# Mutations in a nanobody designed against phosphoribosylpyrophosphate synthetase

The target was phosphoribosylpyrophosphate synthetase from Pontibacter, possibly a single domain of it.

Target sequence: MPQYTTFSEAIRDMRERGFTRTFTIQQQELFCPDTGSSLPPERLTLVEHHRVQAPDTLEGEREVYGFRTDDNVLGLMTSTYAAYDPAGFAAVFERCRKGRS

Starting nanobody (both chains are numbered sequentially): QVQLQESGGGLVQAGGSLRLSCAASGHTSYLAITGWFRQAPGKEREFVGAINLSGGRTSYADSVKDRFTISRDNAKNTVYLEMNNLKPEDTAVYYCAAKFFAHGSVSAQEGYAYWGQGTQVTVSS

Predicted complex (target, then binder):
């Protein structure tokens, strides 16, 4: 798994590596606004996690999560979204598989 | 998928010291913050302090500043709460908790996804 220092670096490189979908949390599932579809966590693998510098935030850090679907679609989610709904993120985390792409 | 276990509680006289441990197991590499909270009988659970696991930055409630120290040993997946100059007012069940995200309020209980069972600390006068 590549290591990144900054948020911009992580997002740019991950998108170049195929993480082109954006995922959010909706009703304790991943939601893809690009397709309007919800994805049950049991069909997802959390394959990457990066904690990176983000000087435009109060804490100076952000997390970036990379998910893969059972049909090999790659997408990312940032901690800004997930931190707004920590219970929803925890529910997804408990139900999804953990691994590497 | 993360479990937290506190240890080190007990009975101590006022002015004494005690060190609590919070051992984490499971998918611990995803955690950003470990926090300590306490609840005295008949009172609401209150924030004690927290540590950022990657950078080691700490913060503390005013009531425990300069008496309590939080540290970490990432190799052991363990966080410590070192309590010095204990007072009867410190008597409580102490809980460790973990959150996924570095940003957000570290004192807000709602941000913490995992909680230990608690360990009793009793400070006698």
């Amino acid at each position: 798994m590549p290591q990144y220092t900054t948020f911009s670096e992580a997002i740019r490189d991950m998108r170049e590596r195929g993480f082109t979908r954006t995922f959010t949390i909706q009703q304790q599932e991943l939601f893809c606004p690009d397709t309007g579809s919800s994805l049950p966590p049991e069909r997802l693998t959390l394959v990457e996690h990066h904690r990176v510098q983000a000087p435009d935030t109060l804490e100076g850090e952000r997390e970036v999560y990379g998910f893969r679907t059972d049909d090999n679609v790659l997408g990312l989610m940032t901690s800004t979204y997930a931190a707004y709904d920590p219970a929803g993120f925890a529910a997804v985390f408990e139900r999804c598989r953990k691994g590497r792409s | 998928q993360v479990q937290l276990q506190e240890s080190g509680g007990g009975l101590v006289q006022a002015g004494g010291s005690l060190r609590l441990s919070c051992a984490a197991s499971g998918h611990t590499s995803y955690l950003a913050i470990t926090g300590w909270f306490r609840q005295a009988p008949g009172k609401e659970r209150e924030f004690v302090g927290a540590i950022n696991l990657s950078g080691g930055r700490t913060s503390y409630a005013d009531s425990v500043k300069d008496r309590f120290t939080i540290s970490r040993d990432n190799a052991k997946n363990t966080v410590y709460l070192e309590m010095n100059n204990l007072k009867p007012e410190d008597t409580a069940v102490y809980y460790c908790a973990a959150k996924f995200f570095a940003h957000g309020s570290v004192s807000a209980q709602e941000g913490y996804a995992y909680w230990g069972q608690g360990t009793q600390v009793t400070v006698s006068s």

All structures and outcomes were computed by a predictive model, and none was measured.

## Tyr30 to Gln, Phe100 to Tyr, Gly111 to Asp

Binder Tyr30, in CDR1, lay against target Leu46, His49, Phe93 and Lys98, and its backbone hydrogen-bonded to target Arg51. In CDR3, Phe100 contacted target Phe89, Ala90 and Phe93, while Gly111 grazed target Pro86.

The model suggested that these mutations left affinity far lower than before. It found no reliable binding geometry. Added polarity beside a largely hydrophobic surface may have been responsible.

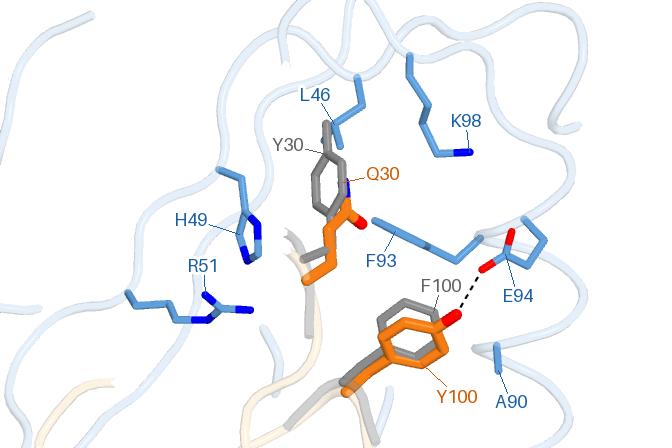
Tyr30 to Gln and Phe100 to Tyr near target Arg51 and Phe93, with old side chains gray, new ones orange and target residues blue. Each close-up shows one of several predicted models, with close polar atoms joined by dashes; the text follows the consensus of the predictions, so the two can differ.

## Tyr30 to Phe, Phe101 to Leu, Tyr114 to Ser

Binder Tyr30 bordered target Phe93. In CDR3, Phe101 rested on target Tyr65, Ser79, Ala82, Ala83, Pro86 and Phe89, and Tyr114 hydrogen-bonded to target Glu94.

The mutant looked like a large step backward in predicted binding, and could not be placed with confidence. Each mutation trimmed an aromatic contact residue, but their effects were inseparable.

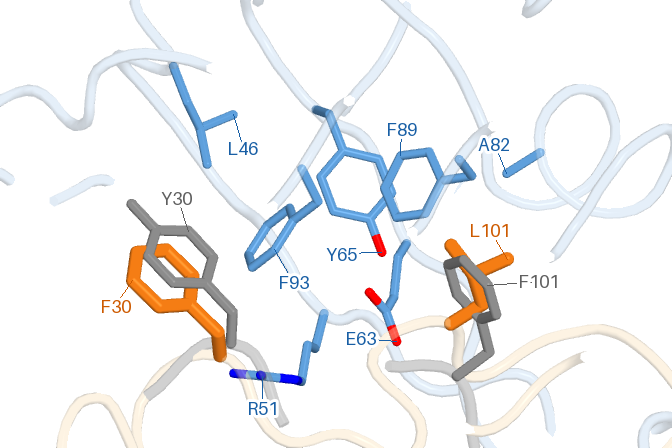
Phe101 to Leu and Tyr30 to Phe, with target Tyr65, Phe89 and Phe93.

## Gly111 to Leu, Ala113 to Val

In the binder's CDR3, Gly111 and Ala113 only brushed target Pro86 and Ala90, respectively.

The net result was essentially unaffected predicted binding, and the starting design remained the incumbent. Leu111 stayed peripheral, while Val113 settled against target Pro86 and Ala90. This edge apparently tolerated extra bulk without rewarding it.

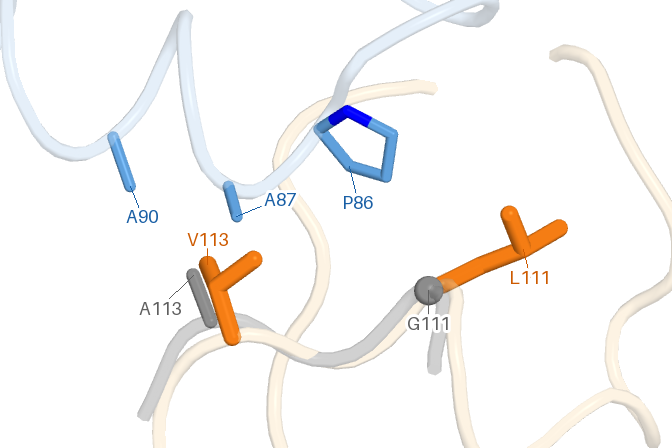
Ala113 to Val and Gly111 to Leu beside target Pro86 and Ala90.

## Ala32 to Trp

Binder Ala32, in CDR1, sat against target Arg51.

What this mutation produced was much weaker predicted binding, with no dependable model of the complex. The indole probably did not fit where a methyl group had.

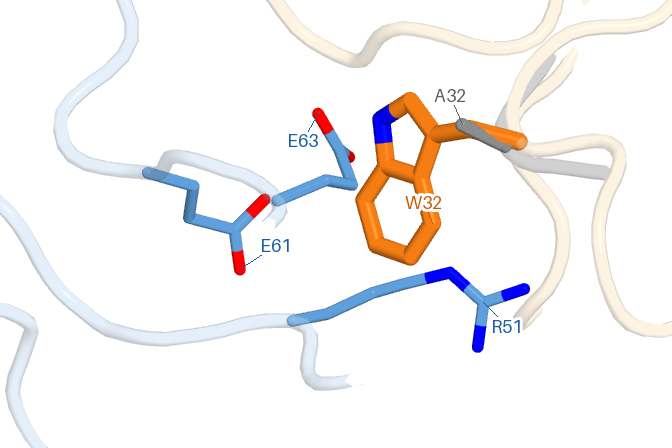
Ala32 to Trp near target Arg51, Glu61 and Glu63.

## Tyr30 to Trp, Ala32 to Trp

Both binder residues met target Arg51, Tyr30 through its backbone and Ala32 by direct packing.

The variant looked like a far worse binder than the incumbent in the prediction, and its placement was uncertain. Trp32 alone had done the same, so little could be inferred about Trp30.

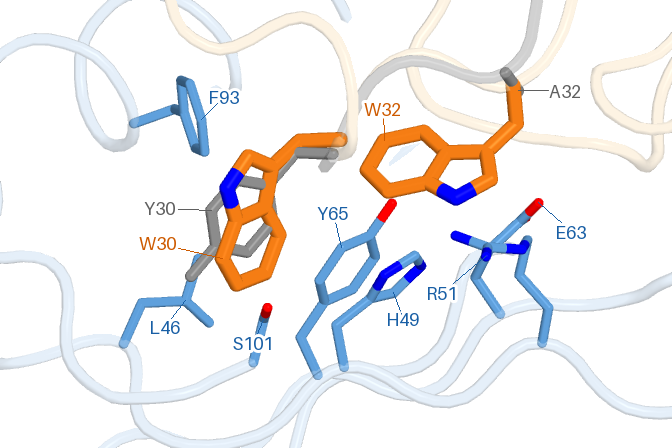
Tyr30 to Trp and Ala32 to Trp, with target His49, Arg51 and Phe93.

## Phe100 to Leu, Gly104 to Leu, Gly111 to Leu

In the binder's CDR3, Phe100 covered target Phe89, Ala90 and Phe93. Gly104 and Gly111 lightly touched target Glu59 and Pro86, respectively.

On this prediction, the mutations made binding stronger, and the variant became the incumbent. Leu100 kept the hydrophobic contacts and added a backbone hydrogen bond to target Arg51, while Leu104 and Leu111 both reached target Ala83.

Elsewhere, binder Arg57 formed a salt bridge with target Glu59, the Val2 backbone bonded to target Glu94, and Phe101 exchanged target Tyr65 for Glu63. Binder Leu31 and Ser54 lost hydrogen bonds. The interface seemed to have resettled, and no single mutation could be credited.

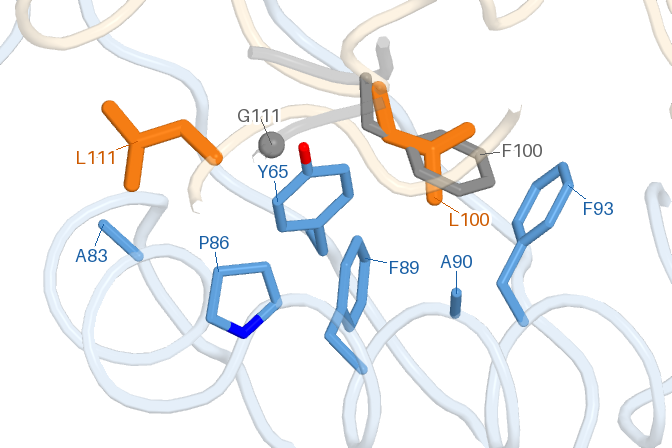
Phe100 to Leu and Gly111 to Leu, with target Ala83, Phe89 and Phe93.

## Tyr30 to Trp, Glu110 to Arg, Ala113 to Val

Binder Tyr30 retained its original contacts. In CDR3, Glu110 grazed target Pro86, and Ala113 grazed target Pro86 and Ala90.

The model suggested lower affinity than before. Arg110 bonded to the backbone of target Ala83 and Val113 packed more closely. Trp30 preserved the packing but lost the backbone bond to target Arg51, a possible source of the decline.

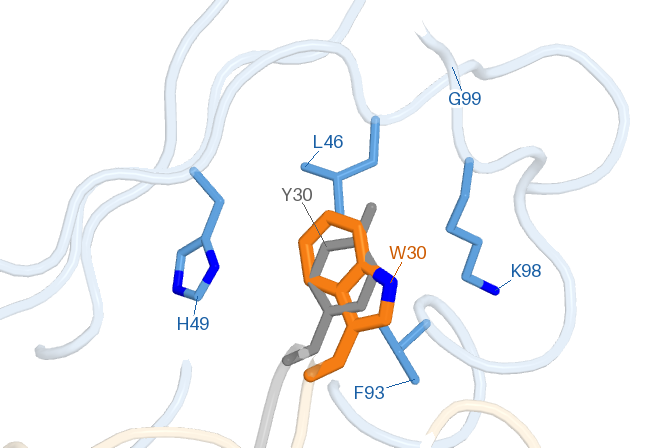
Tyr30 to Trp among target Leu46, His49, Phe93 and Lys98.

## Phe101 to Trp, Ala102 to Ser, Leu111 to Ile

In the binder's CDR3, Phe101 contacted target Glu63, Ser79, Ala82 and Ala83. Ala102 touched target Glu61 and bonded through its backbone to target Glu63, and Leu111 rested on target Ala83.

In predicted binding, the mutant was a major step backward, lacking any trustworthy orientation. Crowding by Trp101 was a plausible but untested cause.

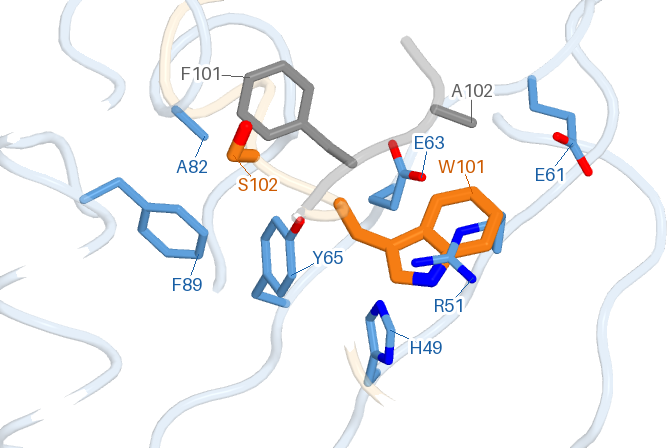
Phe101 to Trp and Ala102 to Ser, laid onto the earlier design's pose, near target Glu63, Tyr65 and Ala82.

## Tyr30 to Leu, Val106 to Asn

Binder Tyr30 spanned target Leu46, His49, Phe93 and Lys98, and Val106, in CDR3, leaned on target Glu59.

The overall result was far poorer predicted binding, and the complex was not confidently modelled. Leucine may have covered too little of the tyrosine's site, although Asn106 could also have contributed.

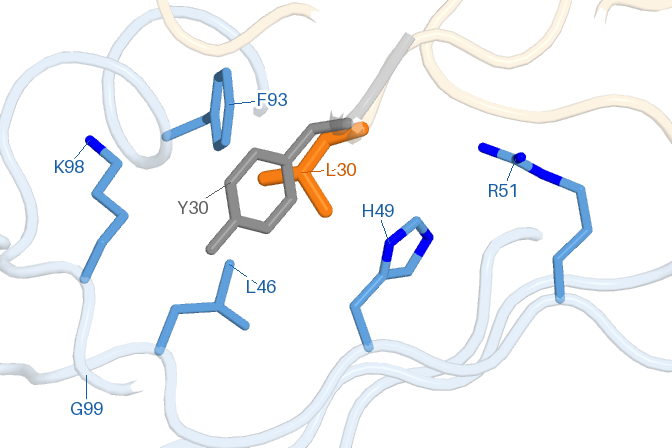
Tyr30 to Leu, with target Leu46, His49, Phe93 and Lys98.

## Glu110 to Arg

Binder Glu110 made only glancing contact with target Pro86.

This mutation produced tighter predicted binding and was carried forward. Arg110 hydrogen-bonded to the backbone of target Ala83, presumably donating to a carbonyl as glutamate could not. This also pointed to Trp30 or Val113 as the liability in the earlier Arg110 variant.

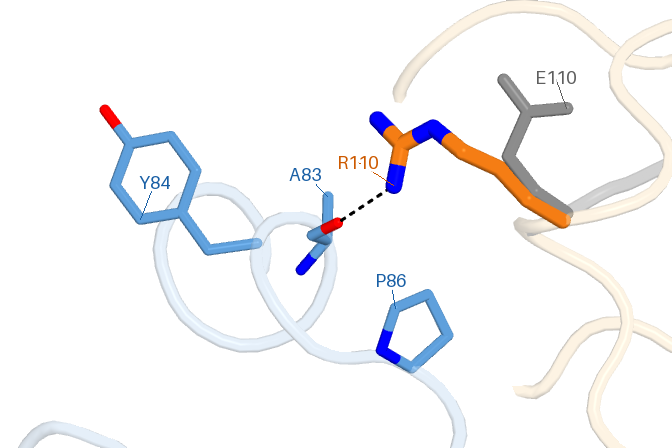
Glu110 to Arg beside target Ala83, Tyr84 and Pro86.

## Leu100 to Trp, Ala102 to Arg

Binder Leu100 lay on target Phe89, Ala90 and Phe93, and Ala102 on target Glu61. Their backbones bonded to target Arg51 and Glu63, respectively.

The variant was predicted to be a much worse binder than the incumbent, with no credible docked arrangement. Either larger side chain might have pushed this closely held segment off the target.

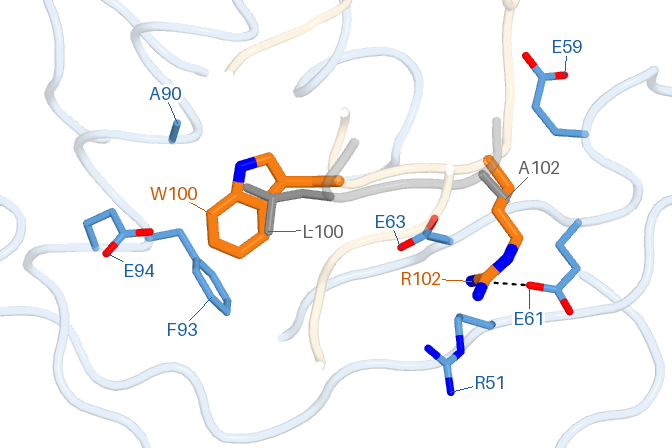
Leu100 to Trp and Ala102 to Arg, with target Arg51, Glu61, Glu63 and Phe93.

## Gly55 to Thr, Val106 to Arg

Binder Gly55, in CDR2, had no persistent target contact, and Val106 now only skimmed target Glu59.

On this prediction, the pair strengthened binding, and both mutations were retained. Arg106 formed a salt bridge with target Glu59, which also gained a hydrogen bond from binder Asn52. Thr55 merely brushed target Glu61. Charge pairing was the likelier explanation, though neither mutation was tested alone.

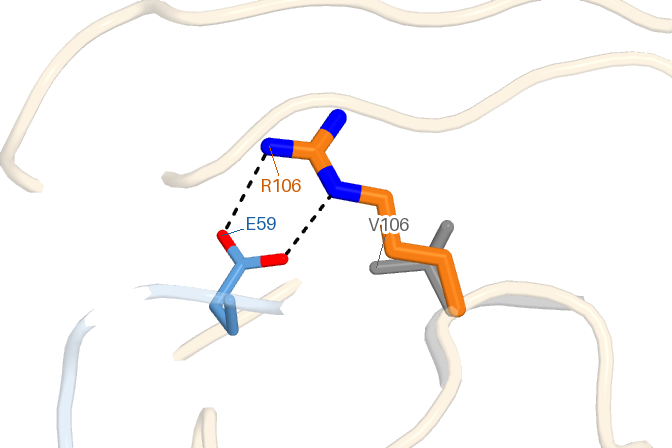
Val106 to Arg beside target Glu59.

## Ala32 to Glu

Binder Ala32 now lightly touched target Arg51 and Glu63.

The model suggested a large fall in affinity. Glu32 gained a salt bridge with target Arg51 and a hydrogen bond to target His49, but approached the like-charged target Glu63. Binder Tyr30 and Leu100 lost their backbone bonds to that arginine. Together with the Trp32 result, this implied little room here, with charge repulsion a probable added cost.

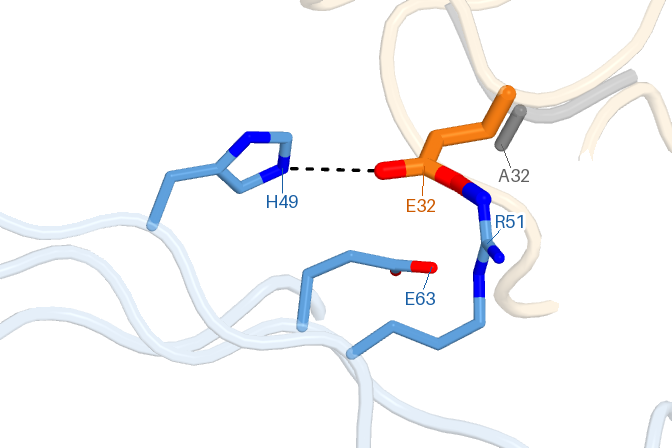
Ala32 to Glu among target His49, Arg51 and Glu63.

## Ala102 to Lys, Leu104 to Phe

The backbone of binder Ala102 bonded to target Glu63, and Leu104 now just grazed target Glu59 and Ala83.

The mutant looked like a substantial setback in predicted binding. Lys102 kept the backbone bond, formed a salt bridge with target Glu61 and lay against target Arg51, while Phe104 contacted target Thr80 and Ala83. Binder Asn52 lost its bond to target Glu61, perhaps displaced by lysine, but the contacts did not fully explain so large a drop.

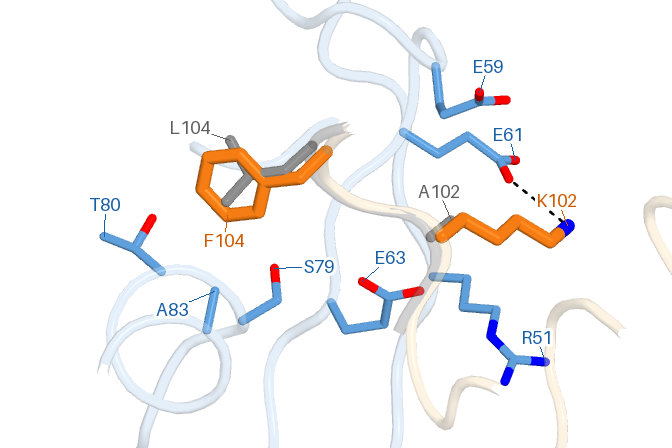
Ala102 to Lys and Leu104 to Phe, with target Arg51, Glu61, Thr80 and Ala83.

## Tyr30 to Val, Arg57 to His, Leu104 to Ile

Binder Tyr30 reached from target Leu46 to Lys98, Arg57 in CDR2 paired with target Glu59, and Leu104 brushed target Glu59 and Ala83.

The net outcome was much poorer predicted binding. Ile104 packed against target Ala83, but Val30 lost target Leu46 and Lys98, and His57 made no lasting contact. Reduced packing and the missing salt bridge may both have mattered.

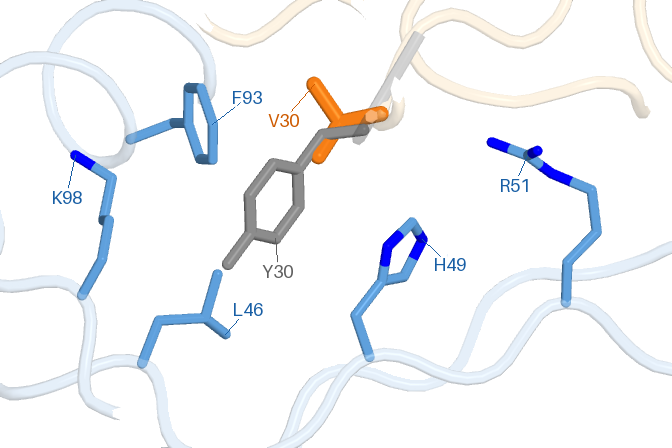
Tyr30 to Val, with target Leu46, His49, Phe93 and Lys98.

## His27 to Trp, Tyr30 to Leu, His103 to Phe

In the binder's CDR1, His27 and Tyr30 shared target Phe93 and Lys98. His103, in CDR3, nestled among target Thr57, Arg62, Ser79 and Thr80, hydrogen-bonding to the serine.

These mutations produced weaker predicted binding. Trp27 kept the same partners, whereas Leu30 fell short of target Leu46 and Lys98. Phe103 added target Ala83 but could not bond to target Ser79. Either loss could have accounted for the decline.

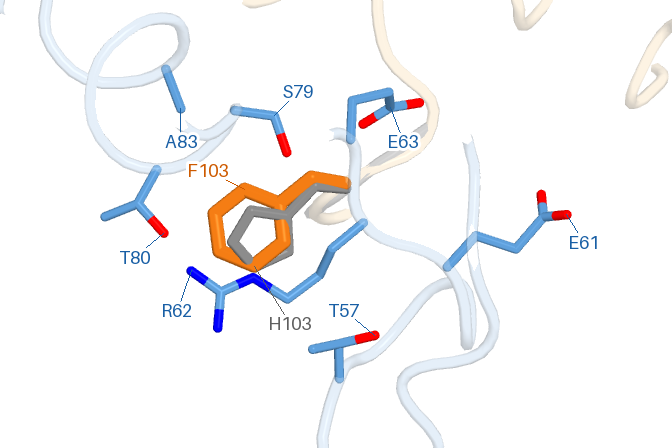
His103 to Phe among target Thr57, Arg62, Ser79 and Thr80.

## Leu100 to Pro

Binder Leu100 combined a backbone bond to target Arg51 with packing against target Phe89, Ala90 and Phe93.

The variant looked like a far worse binder than the incumbent in the model. Of those contacts, Pro100 kept only target Phe89. Its ring was probably too short to cover the patch, and may have distorted the backbone.

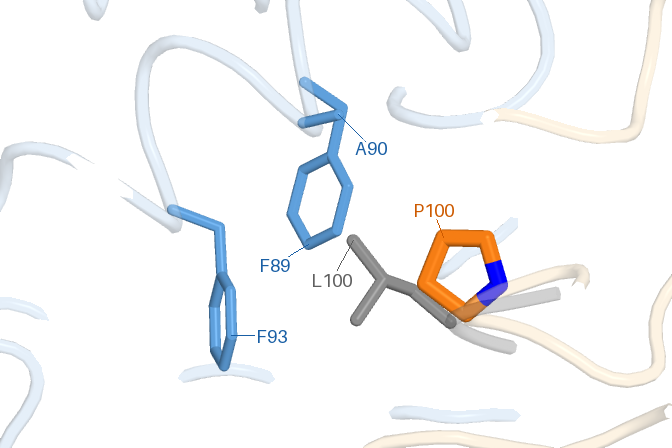
Leu100 to Pro beside target Phe89, Ala90 and Phe93.

## The final design and what the target favored

The best design carried Gly55 to Thr, Phe100 to Leu, Gly104 to Leu, Val106 to Arg, Glu110 to Arg and Gly111 to Leu. It was predicted to bind far better than the starting nanobody, with a confidently modelled interface.

Final sequence: QVQLQESGGGLVQAGGSLRLSCAASGHTSYLAITGWFRQAPGKEREFVGAINLSTGRTSYADSVKDRFTISRDNAKNTVYLEMNNLKPEDTAVYYCAAKLFAHLSRSAQRLYAYWGQGTQVTVSS

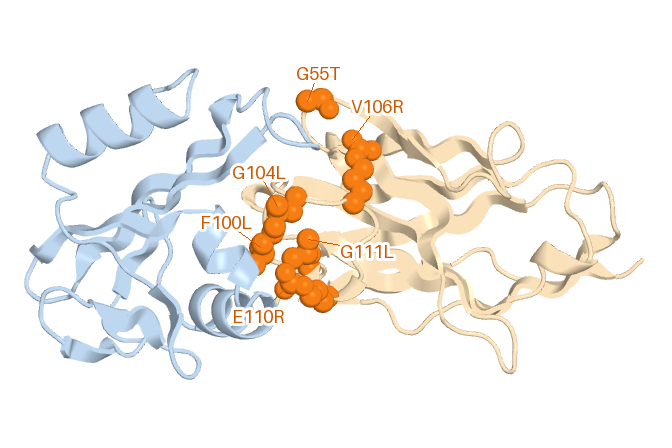
The final complex, with the target pale blue, the binder pale orange and side chains that differ from the start as orange spheres.

The predictions favored hydrophobic coverage of target Phe89, Ala90 and Phe93 by binder Leu100, and of target Ala82 and Ala83 by Phe101, with Leu111 alongside. Binder Tyr30 appeared well matched to target Leu46, His49, Phe93 and Lys98. Every variant replacing it fared worse, although all carried other mutations.

Among polar contacts, the best model held backbone bonds from binder positions 30 and 100 to target Arg51 and from 102 to target Glu63, plus side-chain bonds from His103 to target Ser79 and Tyr114 to target Glu94. Arginine was favored at binder positions 57 and 106, facing target Glu59, and at 110, facing the backbone of target Ala83.

The predictions argued against bulk or negative charge at binder position 32, against proline at 100 and, less directly, against tryptophan at 100 or 101 and anything larger than alanine at 102. New salt bridges accompanied a predicted gain where they added to existing hydrogen bonds, and a loss where those bonds gave way.